The target is redox-active disulfide protein 1 from Ferroglobus placidus. Its binding site is a helix with a loop at either end, and the binder is a nanobody (VHH) of 118 residues, numbered sequentially rather than by an antibody scheme. Every structure and every effect on binding described here is computed, not measured.

Target sequence: MKFLMNNKSIFTDFDKTDKMLYIPPLEVKMEVRKMVVIKLLTSPTCPYCPRAREVLRKFAQERDDVIVVELSVTTEEGLKEAMKYGISGVPAIIINDRYVLLGVPRIEELRRLVEEAKGVIA

Starting nanobody: QVQLQESGGGLVQAGGSLRLSCAASGSISSDNFMGWYRQAPGKEREFVAAITSEGTTAYADSVKGRFTISRDNAKNTVYLQMNSLKPEDTAVYYCAVIVLGYGGARYWGQGTQVTVSS

Folding the sequences together gives this model.
């Protein structure tokens, strides 16, 4: 195994209940906040996808303005996203249908891009 | 290195049909997607349809129901059957092969013109 060992893709779905989807009381009536959707593209045999998933889980736990959705590229929706953004490797992270990161993301990059995405939405 | 050879484009009346083909040669791992993008003058290249080696398909909303993608894995060839063509389908259609992996690659064909007249 080597990595040179390239990541090979095969798909894993996440159970939504593992998620970082969380619905705090403040969504009920008082928000003007902007939500950022992060899509994590994965495949079942991708050796680095578990690490990317864990980074995103921790990132979303520390905040209330991010929803993470995992999409396997073996599904129609994941394939559509991969082709739409020209993605040729996994893990890949798509932020608000605008920014693409390839590989395991760093938390600092995620923070910066989420704030940029919130500014562009306006 | 992968080379792609496209064929099947041309001029057709609105409501008509065309079938595009793209044969891939060279070394390709078994984990790949094949598909089609298109680019109209003055617009960005957009996704049209894709198919995995296991047969999962995806389509852009603007073509779903009218276009059908298929592939022959033994020949490394992808096909796009385009029915009920509209003038807004006019574009250069590019075949793409995406080889997944760390350092994975995307290969493009040279493009084939499709022109749909009213």

The target's helix presents hydrophobic Leu79 and Met83 beside charged Glu76 and Lys80, and is flanked by loop residues Val73 to Thr75 and Gly86 to Val90. In the starting design, the nanobody's Phe33, Tyr37, Phe47, Ala50, Thr52, Ala58 and Ile98 gather around the hydrophobic pair, while its Asp61 and Lys64 form salt bridges with target Lys80 and Glu76, respectively. CDR2 reaches the first loop and CDR3 the second. All swaps are made in the nanobody, each time on the best design so far.

If Thr56→Ser + Thr57→Lys is engineered into CDR2, the nanobody is predicted to be a looser partner. Ser56 keeps the hydrogen bond to the backbone of target Thr74 but, lacking threonine's methyl group, no longer rests against target Thr75. Residue 57 stays at the margin. Elsewhere, binder Leu100 leaves target Ser88, and binder Asp31 gains a hydrogen bond to target Thr45. Lost packing may explain the decline, though neither swap can be singled out. The starting design is retained.

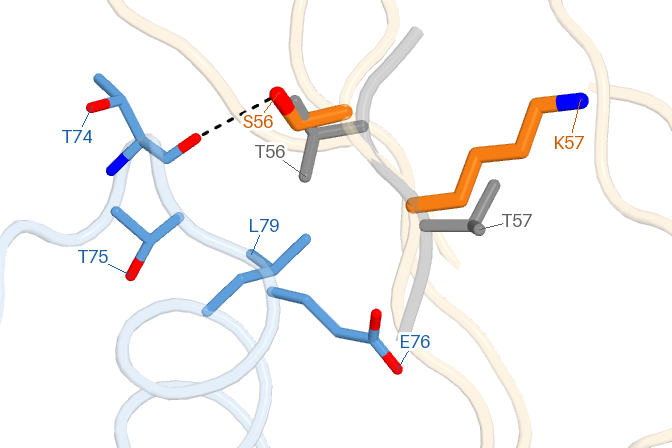
Thr56→Ser + Thr57→Lys near target Thr74, Thr75, Glu76 and Leu79, with old side chains gray, new ones orange and target residues blue. In every panel, a dashed line is a polar contact in that particular model; the text follows the consensus of the predictions, so the two can differ.

With Ala50→Gly in CDR2, the modelled binder holds the target more firmly. Alanine's methyl group sits against target Leu79 and Met83, whereas glycine hardly reaches them. Meanwhile binder Asp31 forms a hydrogen bond to target Thr45, and binder Thr56 meets target Glu76. Removing the methyl may let the nanobody settle more comfortably over the helix. Gly50 is carried forward.

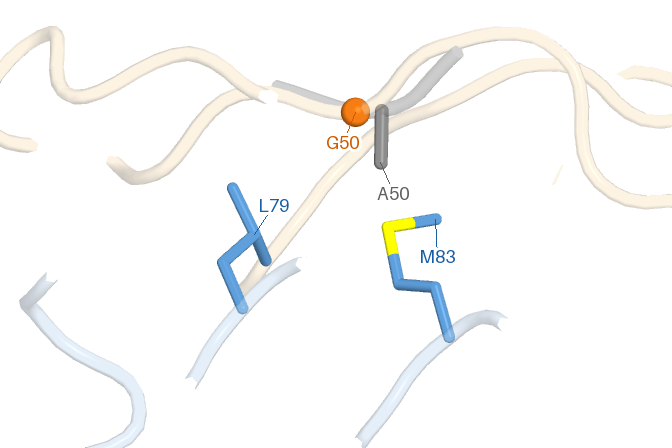
Ala50→Gly beside target Leu79 and Met83.

In models of the complex, the Leu100→Thr mutant binds less favorably than the best design so far. This CDR3 leucine now lies against target Val73, while threonine only grazes target Val90. A shorter, more polar side chain probably covers this hydrophobic spot less well, and leucine stays.

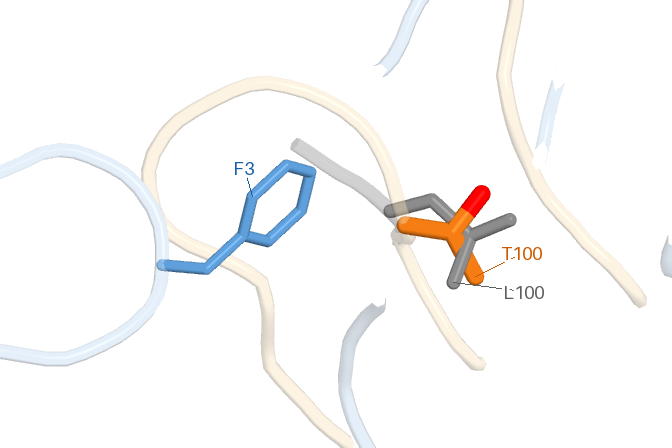
Leu100→Thr with target Phe3, the old binder laid onto the new pose.

If Asp31→Gln + Tyr102→Trp is introduced, the target is expected to find an essentially unchanged partner. In CDR1, Gln31 gives up the hydrogen bond to target Thr45. In CDR3, Tyr102 leans on target Tyr48, but tryptophan finds no lasting contact. Binder Thr56 and Leu100 also lose their packing against target Glu76 and Val73, and binder Arg106 its hydrogen bond to target Gly86. The contacts do not explain why these losses cost so little. Neither swap is kept.

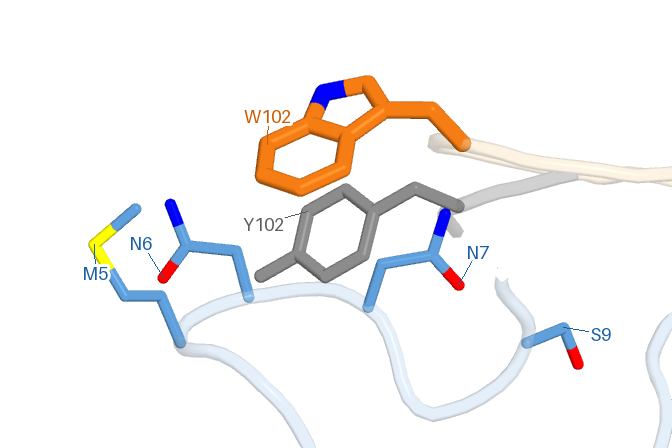
Tyr102→Trp with target Met5, Asn6, Asn7 and Ser9, the old binder laid onto the new pose.

With Gly50→Asn, the binder is predicted to hold the target far less firmly. Glycine lies just within reach of target Leu79 and Met83, but the mutant cannot be placed reliably, so its contacts are unknown. A polar amide plausibly has neither room nor a hydrogen-bonding partner there. Gly50 remains.

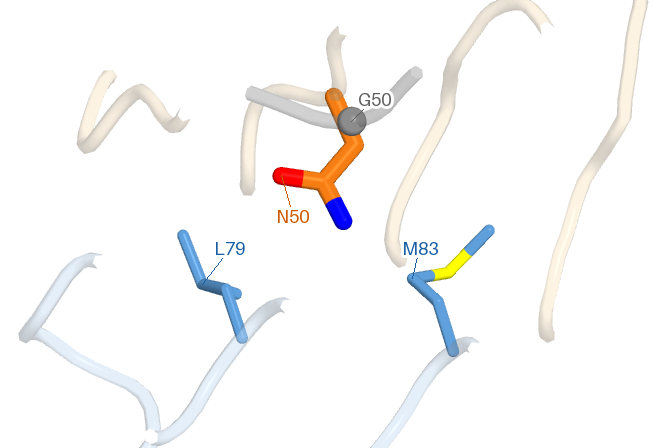
Gly50→Asn beside target Leu79 and Met83.

In the computed complex, the CDR1 mutant Ser29→Phe + Phe33→Ala binds less favorably than the best design so far. Residue 29 has no stable contact in either form. Phe33 covers target Val73, Leu79 and Met83, whereas alanine only brushes the last two, and binder Asp31 loses its bond to target Thr45. The CDR3 backbone gains hydrogen bonds, from Gly101 to target Ser88 and Val90 and from Ala105 to target Ser88. These may be too little to repay the uncovered hydrophobic surface, although the swaps are not tested separately. Both are dropped.

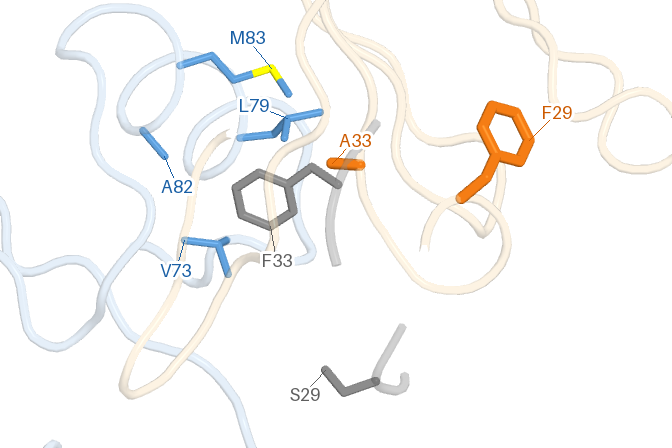
Ser29→Phe + Phe33→Ala with target Val73, Leu79, Ala82 and Met83.

If Gly50→Ser is built in, the nanobody is predicted to be a much looser partner. Glycine's glancing approach to target Leu79 and Met83 gives way to a complex too uncertain to interpret. Serine is only a little larger than the original alanine, which suggests that burying a hydroxyl adds to the cost of crowding. The swap is discarded.

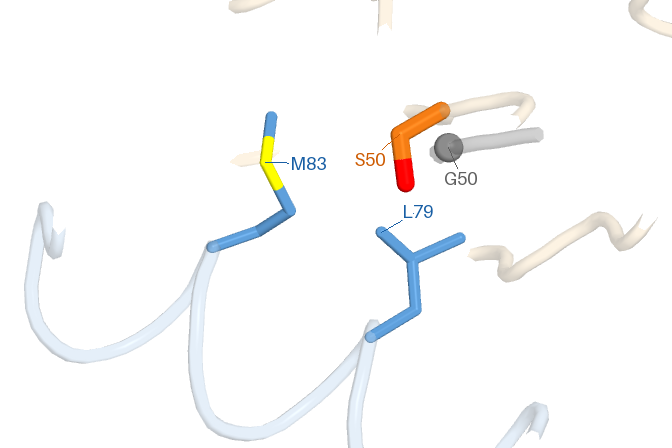
Gly50→Ser beside target Leu79 and Met83.

With Arg106→Tyr in CDR3, the binder is expected to grip the target more firmly. Arginine packs against target Gly86 and hydrogen-bonds to its backbone. Tyrosine lies along target Gly86, Ile87 and Ser88 and bonds to the backbone of Ile87. The backbones of binder Gly101 and Gly104 also gain hydrogen bonds to target Ser88, although binder Ile98 and Leu100 withdraw from target Met83 and Val73. A flat ring with a hydroxyl seems well suited to the loop's exposed backbone. Tyr106 joins Gly50 in the best design so far.

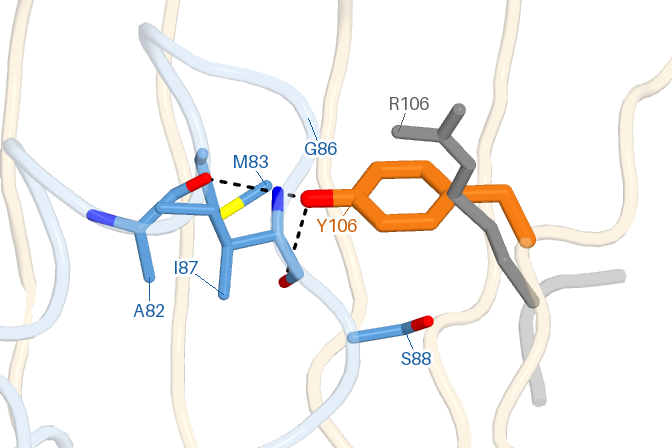
Arg106→Tyr with target Ala82, Met83, Gly86, Ile87 and Ser88.

Modelled with the target, the Tyr106→Trp mutant binds less favorably. Tryptophan still covers target Gly86 and Ser88, but loses both the packing and the hydrogen bond at target Ile87. The bonds from binder Gly101 and Gly104 to target Ser88 also disappear. Aromatic character alone therefore appears insufficient, and tyrosine is retained.

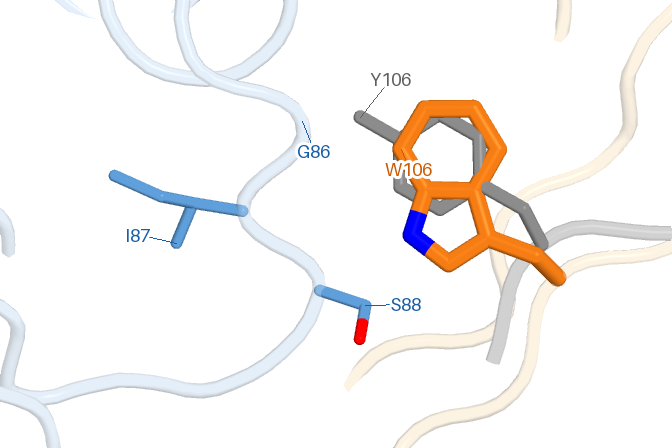
Tyr106→Trp with target Gly86, Ile87 and Ser88, the old binder laid onto the new pose.

If Tyr59→Ala is engineered into CDR2, predicted binding is about the same. Either residue only skims target Lys80, and contact with target Glu76 passes from binder Thr56 to binder Ala58. The ring seems to contribute little to the interface, but its removal brings no clear gain and is not adopted.

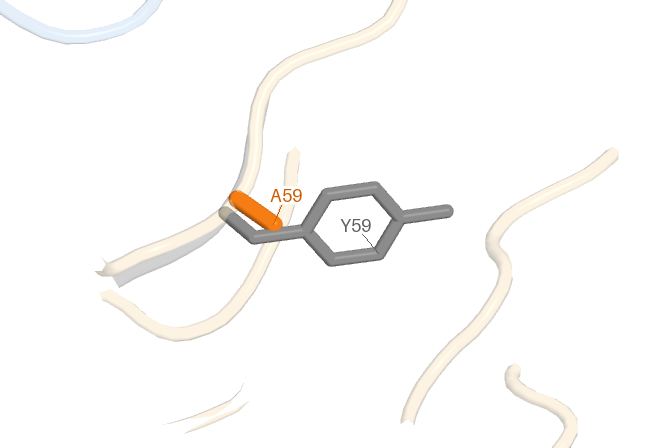
Tyr59→Ala, with no target residue close enough to be drawn.

With Gly35→Ser + Tyr59→Arg, the modelled binder holds the target far less firmly. Before and after, residue 35 in CDR1 scarcely meets target Met83, and residue 59 scarcely meets target Lys80. Elsewhere, binder Lys64 loses its salt bridge to target Glu76, and binder Tyr106 its hydrogen bond to target Ile87, while binder Ile98 and Tyr102 gain packing against target Met83 and Pro47. Serine might crowd Met83, or arginine might be repelled by Lys80, but this mutant cannot separate the possibilities. Both swaps are set aside.

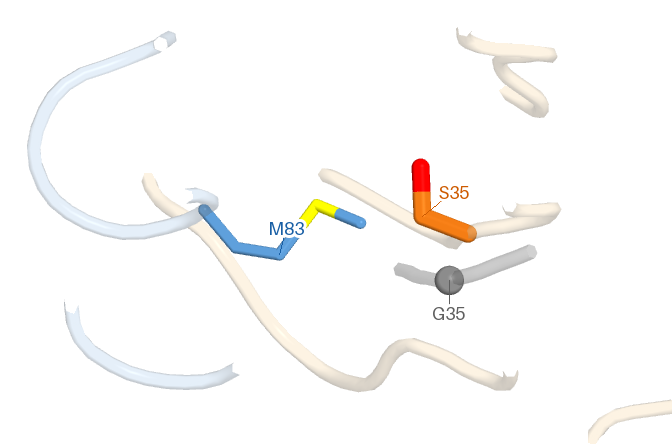
Gly35→Ser beside target Met83.

In models of the complex, the Phe33→Lys mutant binds less favorably than the best design so far. Phenylalanine spans target Val73 and Leu79, whereas lysine keeps only Leu79. The likely cost is reduced hydrophobic cover, with nothing to replace it, and a charge near a nonpolar patch. Lysine is not kept.

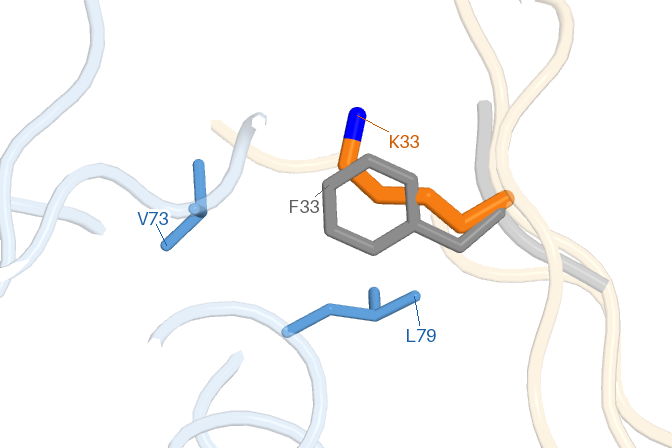
Phe33→Lys beside target Val73 and Leu79.

If Thr56→Val + Tyr102→Phe is introduced, the nanobody is predicted to be about as tight a partner as before. Each swap removes a hydroxyl. Val56 loses the hydrogen bond to target Thr74 but still fits against target Thr75 and Glu76, while residue 102 has no persistent contact in either design. Together with the earlier serine mutant, this hints that branched shape matters more at position 56 than the hydrogen bond. The best design so far is unchanged.

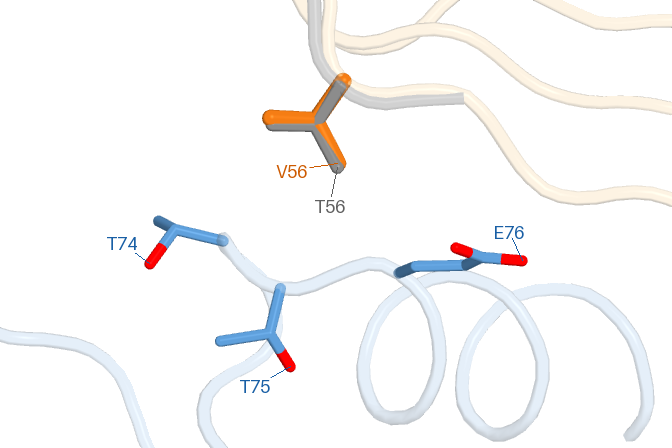
Thr56→Val beside target Thr74, Thr75 and Glu76.

With Gly50→Tyr, the binder is expected to hold the target much less firmly. No trustworthy arrangement of the complex emerges. Presumably the ring cannot fit where glycine faces target Leu79 and Met83, in keeping with every other side chain tried here faring worse than none. Glycine stays.

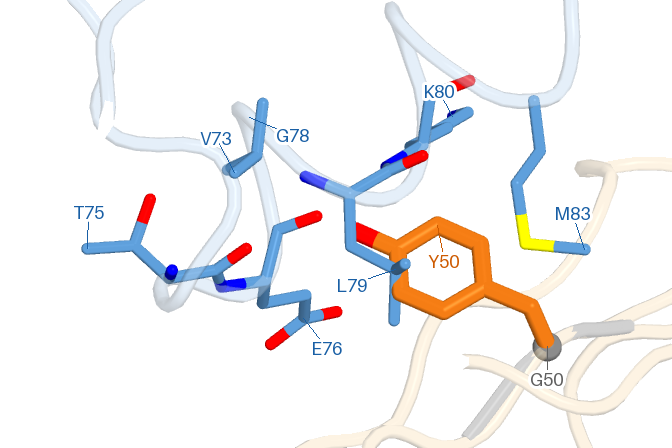
Gly50→Tyr laid onto the earlier design's pose, among target residues including Val73, Glu76, Leu79, Lys80 and Met83.

In computation, the CDR2 mutant Ala58→Asp binds far less favorably than the best design so far. Alanine nestles against target Leu79 and Lys80, while the mutant has no dependable pose. Despite the nearby lysine, a carboxylate is probably costly to bury beside leucine and may be repelled by target Glu76. Ala58 is retained.

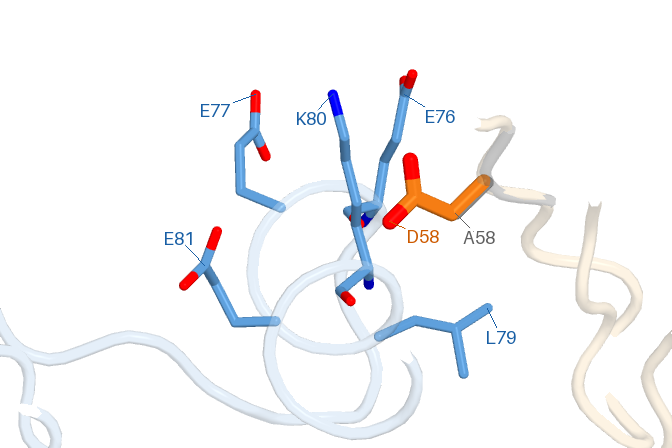
Ala58→Asp laid onto the earlier design's pose, with target Glu76, Glu77, Leu79, Lys80 and Glu81.

If Phe33→Thr + Leu100→Phe is engineered into the binder, the target is predicted to find it a tighter partner. Thr33 surrenders the ring's packing against target Val73 and Leu79, only brushing Leu79 and Met83. However, where Leu100 rests on target Ser88 alone, Phe100 reaches target Val73, Leu79, Ala82 and Ser88. Binder Ile98 regains target Met83, and binder Gly101 adds a backbone hydrogen bond with target Val90. A ring from CDR3 thus appears to take over the patch vacated by CDR1, which could explain why losing Phe33 is tolerated here and not in the alanine or lysine mutants. Neither swap is tested alone, and they are kept as a pair.

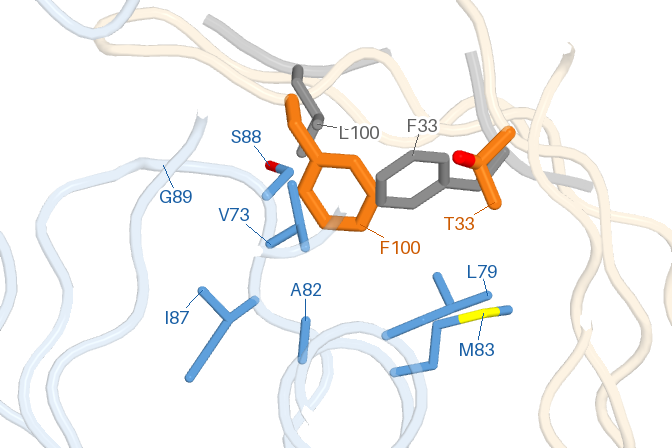
Phe33→Thr + Leu100→Phe among target residues including Val73, Leu79, Ala82, Met83 and Ser88.

The best design overall carries Phe33→Thr + Ala50→Gly + Leu100→Phe + Arg106→Tyr. It is predicted to bind far better than the starting nanobody, and its interface is modelled with confidence.

Final sequence: QVQLQESGGGLVQAGGSLRLSCAASGSISSDNTMGWYRQAPGKEREFVAGITSEGTTAYADSVKGRFTISRDNAKNTVYLQMNSLKPEDTAVYYCAVIVFGYGGAYYWGQGTQVTVSS

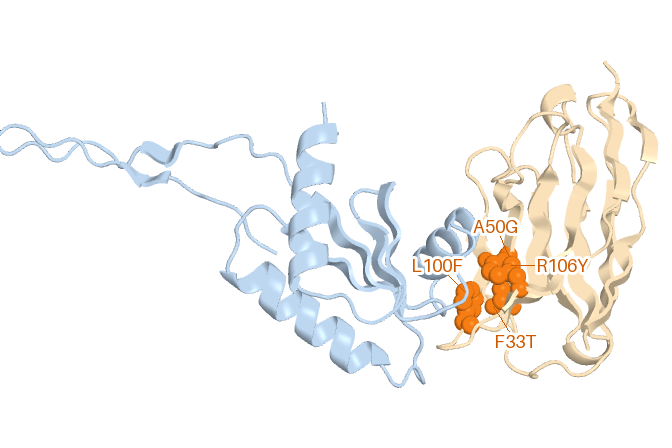
The whole final complex, with the target pale blue, the binder pale orange and side chains that differ from the start as orange spheres.

Against this target, the predictions favor close hydrophobic cover of the helix without crowding. Binder Tyr37, Phe47 and Ile98 surround target Met83, binder Thr52 and Ala58 meet target Leu79, and binder Asp61 and Lys64 pair with the helix's charges, though of these only Ala58 is varied. The patch at target Val73 and Leu79 appears to want an aromatic ring, best supplied by binder Phe100 together with a small Thr33. Along the target loop from Gly86 to Val90, the models prefer tyrosine at binder position 106, accompanied by hydrogen bonds from the CDR3 backbone. In CDR2 they favor glycine at 50 and seem to accept either threonine or valine at 56. They disfavor any side chain tried at 50, especially a polar or bulky one, as well as aspartate at 58, threonine at 100, tryptophan at 106, Ser35 combined with Arg59, and removal of the ring at 33 without another to take its place.